The surface this binder covers on its target, a DUF3795 domain-containing protein from Thermotogota, combines a helix bearing charged and hydrophobic side chains with a neighboring, largely nonpolar patch of helices and loops. All structures and binding effects here are computed, and none is measured.

Target: MEELGFCGIDCTVCPAYQATIRNDAAMREKTAAEWTKMFGNDFEMEDIVCYGCQEREKPVFGYCDKCRVRLCALERGVLTCAECSDYVCEKLAEFYEQVPQEKARMDKRHEVFLRSQRPE

Starting nanobody: QVQLVESGGGLVQAGGSLRLSCAASGFTSPIYGAAWYRQAPGKEREWVAAIDWYGLYTKYADSVKGRFTISRDNAKNTVYLQMNSLKPEDTAVYYCYVASGGSYWGQGTQVTVSA

This is the structural model for those sequences.
């Protein structure tokens, strides 16, 4: 089952998300050790918590709290950035240069959104 | 079989530039992100830079901020380190680290910066 972030990222491939929804302590501990090596910080098991990019009340990983795309989408109250009138904004354009599959998915969703706004 | 292959090292004069590459292959689990480390002779291995798989978050050691840029090409499963304004202090073996359901290290590539 897919769980999309506002920008079109698939949260289901994120180990913090998976460890959280599975309540998998071993996965959380392993992820903390890997991310400590990756980011050069000390992470504890308790830091590896994320209920997904679109979550408003339950914890998200610390970076998601500061993500400009996520904060903008939450403020505007959109389902995803594909349902935003400013799609593809500057924030998304830079990101999408690196992730053409995610852009293609979101472009298709944006076309559906535009048709739902048909002028009659 | 999992492989991480670094390339792009070499000898350059101070003030010069090099671009390191780390090609990842054989991974069956998703790659969550990558980092570069370096180790000078007689010193501990030192974290240099990191990038998440989507490129939304990058982080640099203070000693390289403004001079080094980490990037990646997901289509090629490759991570890059652009090193500009190189100093003799940057001389080290540079290692690629990848997180993908485990910790994976490359064999390293030598960077030597002469005065």
């Amino acid at each position: 089952m897919e769980e999309l972030g506002f920008c079109g990222i698939d949260c289901t491939v994120c180990p913090a998300y998976q460890a959280t929804i599975r309540n998998d302590a071993a996965m959380r501990e392993k992820t903390a050790a890997e991310w400590t090596k990756m980011f050069g910080n000390d992470f504890e098991m308790e830091d590896i918590v994320c209920y997904g990019c679109q979550e408003r009340e339950k914890p998200v990983f610390g970076y998601c709290d500061k993500c400009r795309v996520r904060l903008c989408a939450l403020e505007r109250g959109v389902l995803t950035c594909a349902e935003c009138s400013d799609y593809v904004c500057e924030k998304l354009a830079e990101f999408y240069e690196q992730v053409p599959q995610e852009k293609a998915r979101m472009d298709k969703r944006h076309e559906v959104f535009l048709r739902s706004q048909r002028p009659e | 079989q999992v492989q991480l292959v670094e390339s792009g090292g070499g000898l350059v004069q101070a003030g010069g530039s090099l671009r390191l590459s780390c090609a990842a292959s054989g991974f069956t689990s998703p790659i969550y992100g990558a980092a570069w480390y370096r180790q000078a002779p007689g010193k501990e291995r030192e974290w240099v830079a990191a990038i998440d798989w989507y490129g939304l978050y990058t982080k640099y050691a203070d000693s390289v901020k403004g001079r080094f840029t980490i990037s990646r090409d997901n289509a090629k499963n490759t991570v890059y380190l652009q090193m500009n304004s190189l100093k003799p202090e940057d001389t080290a073996v540079y290692y690629c680290y990848v997180a993908s359901g485990g910790s994976y290290w490359g064999q390293g590539t030598q960077v030597t910066v002469s005065a």

Numbering is sequential along each chain, rather than by an antibody scheme. All changes are in the binder. Initially, its framework residues Tyr37 and Trp47 hydrogen-bond to the backbone of target Lys37 and Met38, CDR2 reaches target Ile9, Phe39, Tyr63 and Phe95, and CDR3 meets target Lys30 and Glu34.

Problem. How does G33Y + I51F + Y54R + Y57K, in CDR1 and CDR2, compare with the start?

Solution. It is predicted to be strongly deleterious. No reliable pose emerges, so the new contacts are unknown. Binder Tyr54 and Tyr57 previously lay against nonpolar target side chains, including Ile9 and Phe39, which plausibly suit charges poorly.

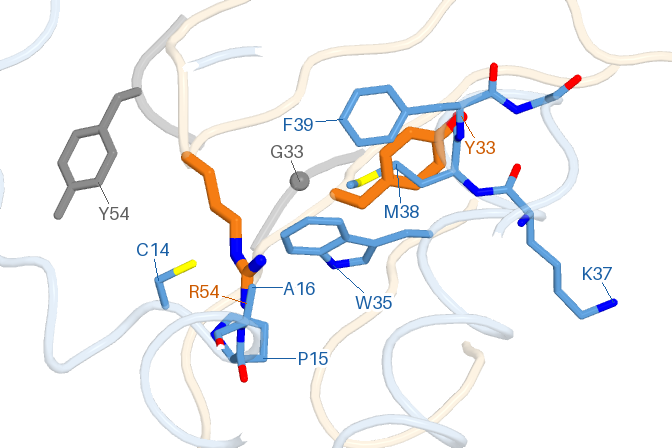
Y54R and G33Y laid onto the starting pose near target Pro15, Trp35, Met38 and Phe39, with old side chains gray, new ones orange and target residues blue. These views use one predicted model apiece and draw its polar contacts as dashes; a bond that most other predictions lack is treated as absent in the text.

Problem. What does A35P + L56Y do to the starting design?

Solution. This pair is expected to reduce affinity. Binder Ala35 rested on target Met38, and Leu56 on target Ile9 and Phe95, but the variant cannot be placed with confidence. Proline may disturb the strand, or tyrosine may be too bulky.

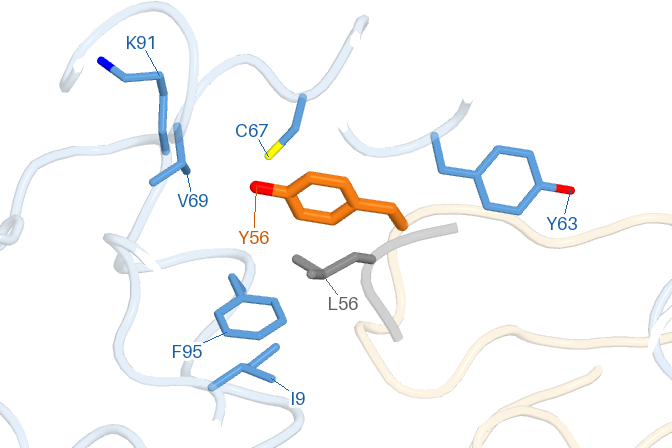
L56Y near target Ile9, Tyr63 and Phe95.

Problem. How does L56M + K59L fare in CDR2?

Solution. It is predicted to be deleterious, so the start remains the running best. Methionine keeps leucine's partners. Binder Leu59 contacts target Phe39 but loses lysine's hydrogen bonds to that residue's backbone and to Asn41, a possible cost.

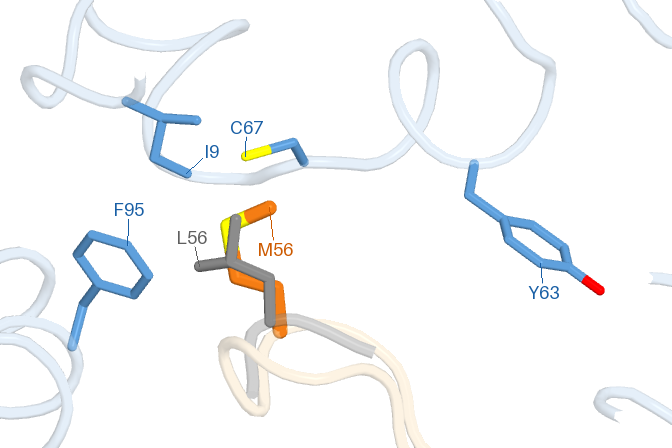
L56M near target Ile9 and Phe95.

Problem. What follows from I51M + D52F + T58K + S100A?

Solution. The combination is expected to enhance affinity and becomes the running best. Binder Asp52 had no stable partner, whereas Phe52 nestles among target Trp35, Met38, Phe39, Phe61 and Tyr63. Filling this aromatic pocket is the likeliest explanation, since the other changed residues make little contact, though this step cannot separate them.

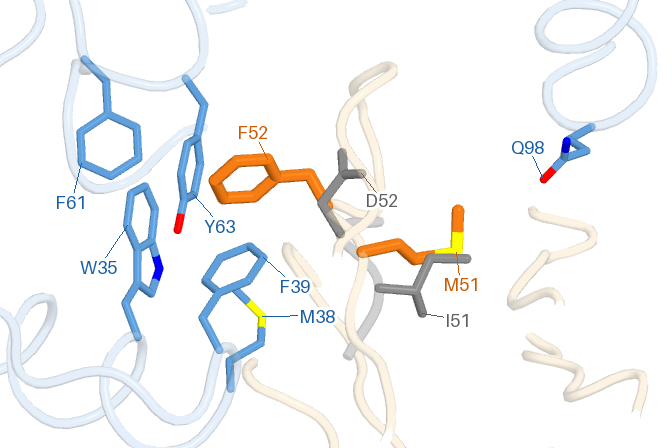
D52F and I51M near target Trp35, Met38, Phe39, Phe61 and Tyr63.

Problem. What is the effect of Y32F + G101D, in CDR1 and CDR3?

Solution. The pair is predicted to be neutral and is not kept. Binder Phe32 still covers target Pro15, and Asp101 retains the backbone hydrogen bond to target Lys30. Hydrogen bonds from binder Tyr32 and Gly102 to target Glu34 disappear, apparently at little net cost.

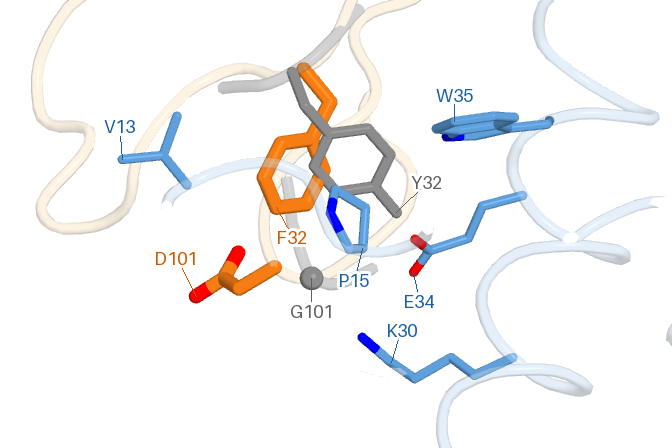
Y32F and G101D near target Pro15, Lys30 and Glu34.

Problem. How does Y54N + G102Y compare with the running best?

Solution. Affinity is expected to fall. Binder Tyr54 spanned target Ile9 and Val13, while the smaller, polar asparagine reaches only Ile9. Binder Tyr102 also lacks glycine's backbone hydrogen bond to target Glu34. Either loss could matter.

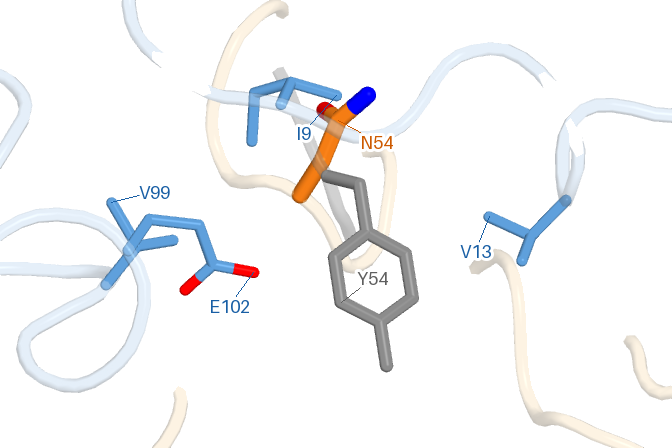
Y54N near target Ile9 and Val13.

Problem. What happens with W53L + Y57F, both in CDR2?

Solution. The pair is predicted to be beneficial and is carried forward. Binder Trp53 only grazed target Val99, whereas Leu53 settles against target Ile9. Without its hydroxyl, the ring at 57 keeps target Tyr63 and exchanges Phe39 for Cys64 and Cys67. Both changes plausibly suit this nonpolar patch. Binder Tyr32 also gains a hydrogen bond to target Trp35.

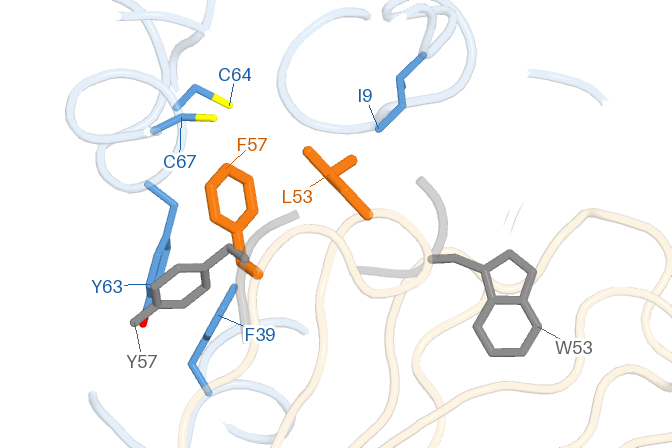
Y57F and W53L near target Ile9, Tyr63, Cys64 and Cys67.

Problem. How does CDR3 respond to Y97F + S103E?

Solution. No appreciable change in affinity is expected, and the running best stays. Binder Phe97 still lies against target Lys37 and Met38 but cannot hydrogen-bond to the Glu34 backbone. A new salt bridge from binder Glu103 to target Lys37 may compensate, or both interactions may be minor.

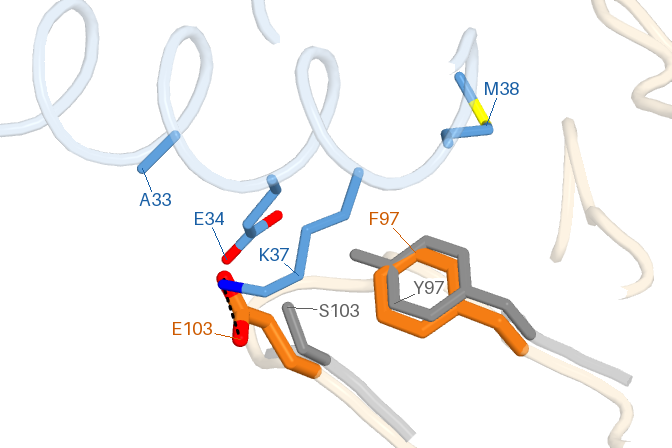
Y97F and S103E near target Glu34, Lys37 and Met38.

Problem. What does M51L + Y54E + L56T + G102L do?

Solution. It is expected to reduce affinity sharply. Position 54 trades ring contact with target Val99 for a negative charge near target Glu102. Binder Thr56 keeps target Phe95 but loses Ile9, and Leu102 gives up the backbone hydrogen bond to target Glu34. Repulsion and poorer nonpolar coverage probably combine.

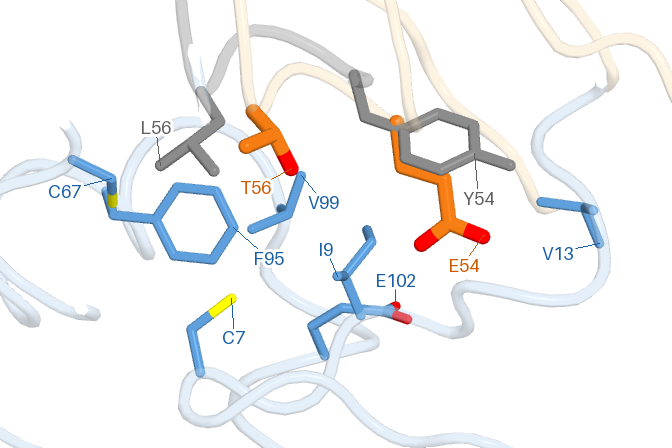
Y54E and L56T near target Ile9, Phe95, Val99 and Glu102.

Problem. Where does F52V + Y54H leave the design?

Solution. These changes are predicted to be deleterious. Binder Val52 reaches target Met38 and Phe39 but no longer Trp35 or Phe61, and His54 merely brushes target Val99 and its neighbors. Both sites seem less well filled.

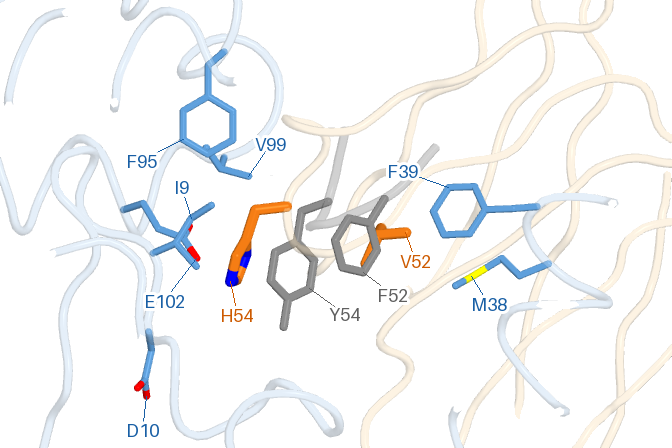
Y54H and F52V near target Met38, Phe39 and Val99.

Problem. What comes of adding charges to CDR3 with G102E + S103K?

Solution. A large loss of affinity is expected. Binder Glu102 swaps the backbone hydrogen bond to target Glu34 for a salt bridge with target Lys30, while Lys103, like serine, makes only glancing contact. The contacts do not explain so large a drop.

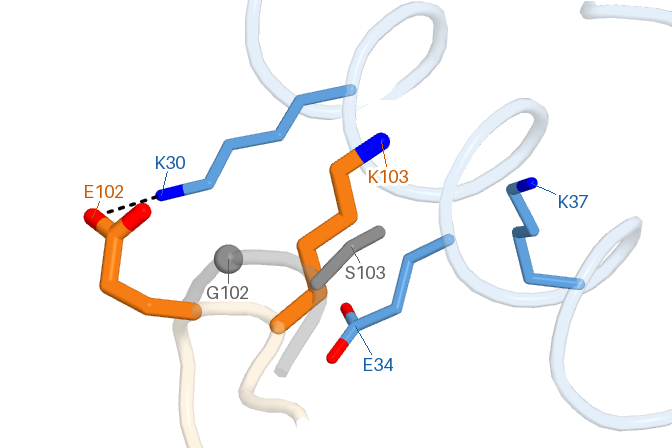
G102E and S103K near target Lys30, Glu34 and Lys37.

Problem. How does G33F + A34M fare in CDR1?

Solution. The pair is predicted to be strongly deleterious. Binder Phe33 gains contact with target Met38 and Phe39, but Ala35 and Phe52 lose Met38, and Tyr97 loses its hydrogen bond to target Glu34. Binder Met34 finds no lasting partner. The added bulk probably displaces well-seated neighbors.

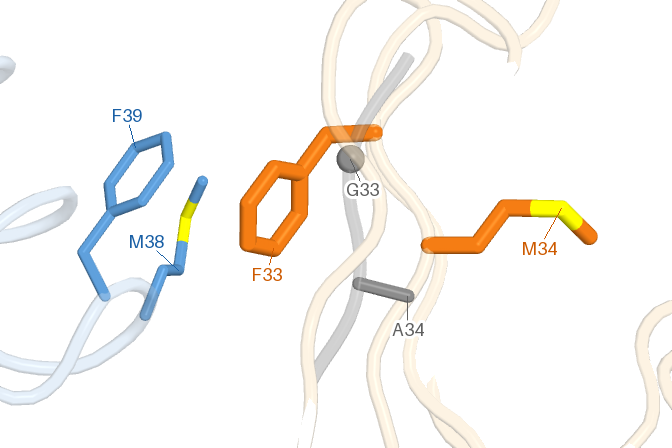
G33F and A34M near target Met38 and Phe39.

Problem. What is the outcome of A35E + L56V?

Solution. Affinity is expected to drop steeply. With no dependable pose, the reasons are tentative: glutamate puts a charge where binder Ala35 met target Met38, and valine shortens the side chain that spanned target Ile9 and Phe95.

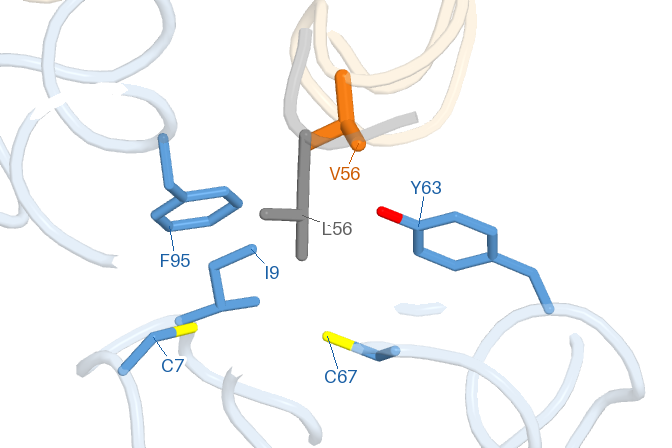
L56V near target Ile9 and Phe95.

Problem. What if F52D + L53W + K58T + A100S restores these positions to their starting residues?

Solution. The reversal is predicted to be highly deleterious. Binder Asp52 leaves the aromatic pocket, only skimming target Phe39, and Trp53 loses target Ile9. Binder Tyr32 also parts from target Trp35. Positions 58 and 100 had little contact to lose, which points toward 52 and 53.

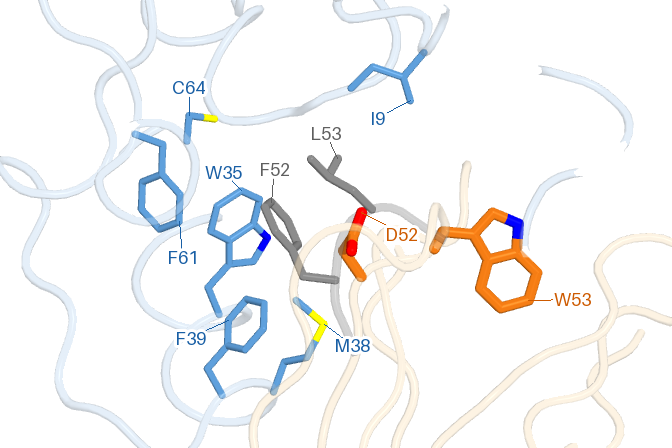
F52D and L53W near target Ile9, Trp35, Phe39 and Phe61.

Problem. How does Y54F + G101S compare with the running best?

Solution. It is expected to enhance affinity and becomes the new running best. Binder Phe54 keeps target Val99 and adds Val13, although Leu53 loosens from target Ile9 and Ser101 lacks the backbone hydrogen bond to target Lys30. A preference for a nonpolar ring at 54 would fit the arginine, asparagine, glutamate and histidine variants too.

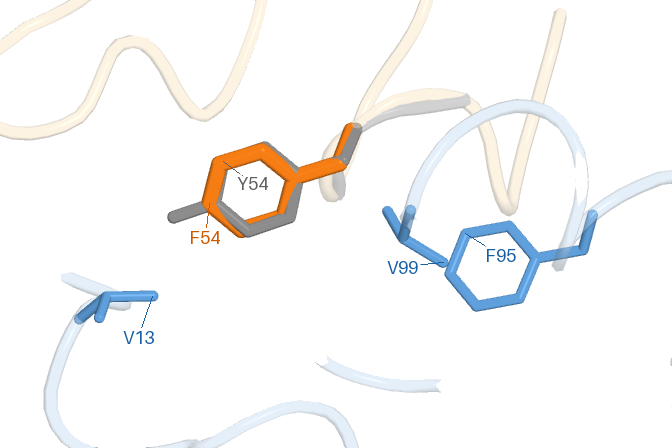
Y54F near target Val13, Phe95 and Val99.

Problem. What does F52I + L53V + L56Q + G102D bring?

Solution. It is expected to reduce affinity greatly. Binder Ile52 misses target Met38 and Phe61, and the polar Gln56 exchanges target Ile9 for Cys67. Binder Asp102 brings a negative charge close to target Glu34. Any of these could contribute, while position 53 remains in light contact.

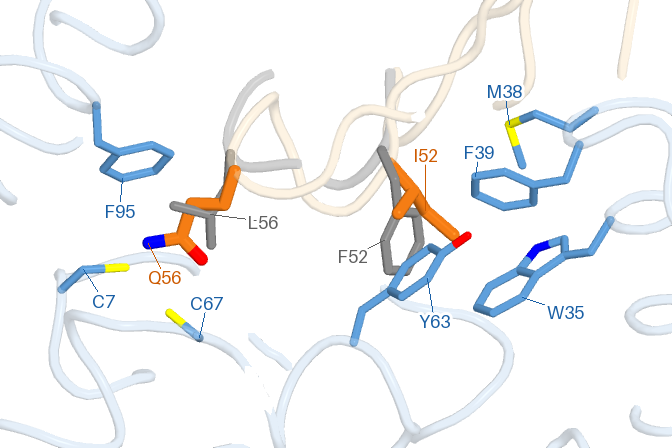
F52I and L56Q near target Trp35, Met38, Cys67 and Phe95.

Problem. What is the effect of A50M + G102R?

Solution. This step is predicted to be beneficial, and both changes are kept. Binder Ala50 scarcely reached the target, while methionine extends to target Phe39 and Tyr63, plausibly filling spare room. Binder Arg102 makes little contact, but its neighbors Ser101 and Ser103 gain backbone hydrogen bonds to target Lys30 and Glu34, respectively. The gain comes despite binder Lys59 losing its hydrogen bonds.

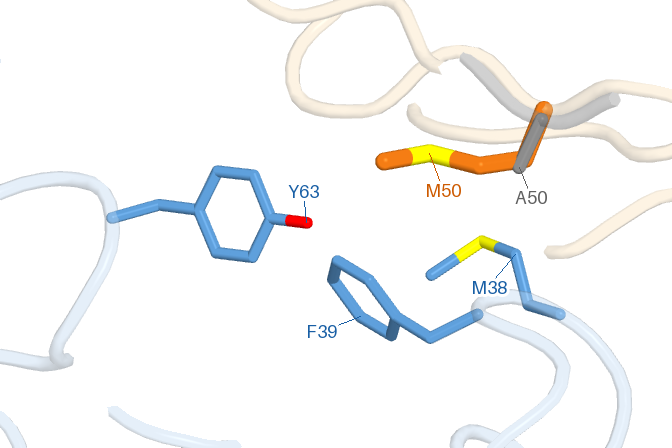
A50M near target Met38, Phe39 and Tyr63.

Problem. How does CDR1 respond to P30I + G33N?

Solution. Lower affinity is expected. Binder Ile30 loses proline's faint contact with target Val13. Binder Asn33 presses on target Met38, but Tyr32 separates from target Trp35, and Ser103 loses its hydrogen bond to target Glu34. Again, a side chain at 33 may unsettle nearby contacts.

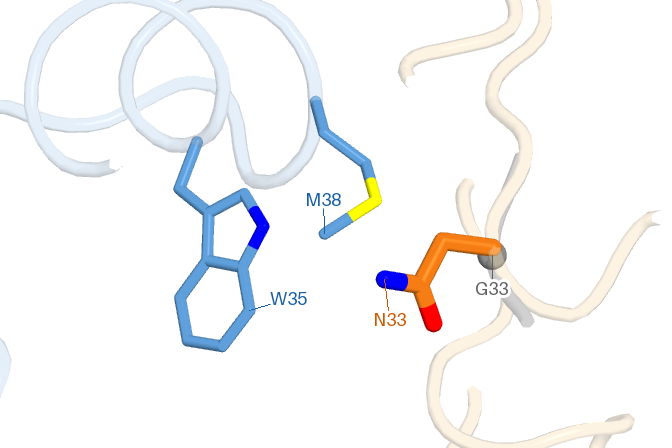
G33N near target Trp35 and Met38.

Problem. What follows from A34S + S103T?

Solution. The changes are predicted to be neutral and are not adopted. Binder Ser34, like alanine, hardly meets target Met38. Binder Thr103 stays against target Glu34 without the backbone hydrogen bond, which seems to matter little here.

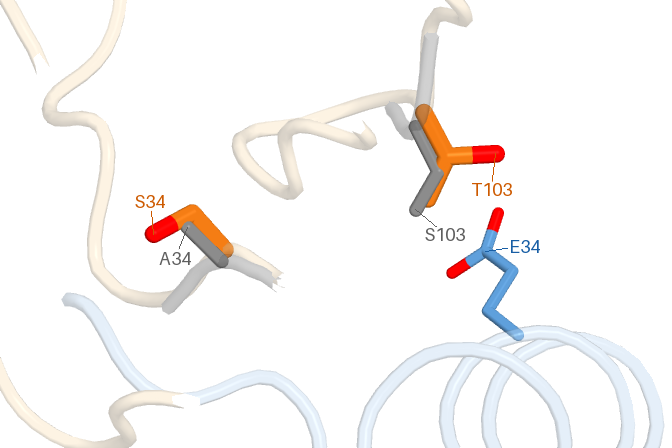
S103T and A34S near target Glu34.

The best design overall carries A50M + I51M + D52F + W53L + Y54F + Y57F + T58K + S100A + G101S + G102R. Its interface is modelled with confidence, and it is expected to have much higher affinity than the start.

Final nanobody: QVQLVESGGGLVQAGGSLRLSCAASGFTSPIYGAAWYRQAPGKEREWVAMMFLFGLFKKYADSVKGRFTISRDNAKNTVYLQMNSLKPEDTAVYYCYVAASRSYWGQGTQVTVSA

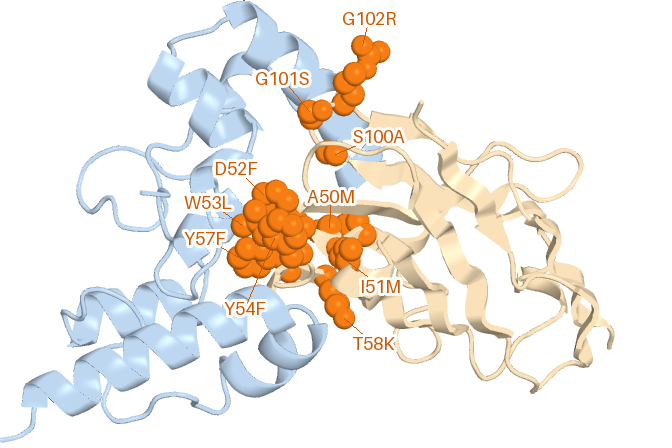
The whole final complex, with the target pale blue, the binder pale orange and side chains that differ from the start as orange spheres.

For this target, the predictions favor a hydrophobic CDR2, though every step combines changes and single-residue preferences remain inferences. Binder Phe52 fills the pocket of target Trp35, Met38, Phe39, Phe61 and Tyr63, with Met50 alongside. Binder Phe54 covers target Ile9 and Val13, Leu56 spans target Ile9 and Phe95, and Phe57 meets target Tyr63 and Cys67. Leucine at 53 accompanies an improvement, though its contact does not persist.

Along the target helix, the predictions favor keeping binder Gly33 and Ala35 small beside Met38. Binder Tyr32 lies on target Pro15 and Trp35, while Tyr37, Trp47 and Tyr97 pair aromatic contact with hydrogen bonds to the target backbone. Binder positions 101 and 103 accept small polar residues. The predictions disfavor nonaromatic residues at 52, strongly polar or charged ones at 54, replacing Leu56, and acidic residues at 102, near target Glu34.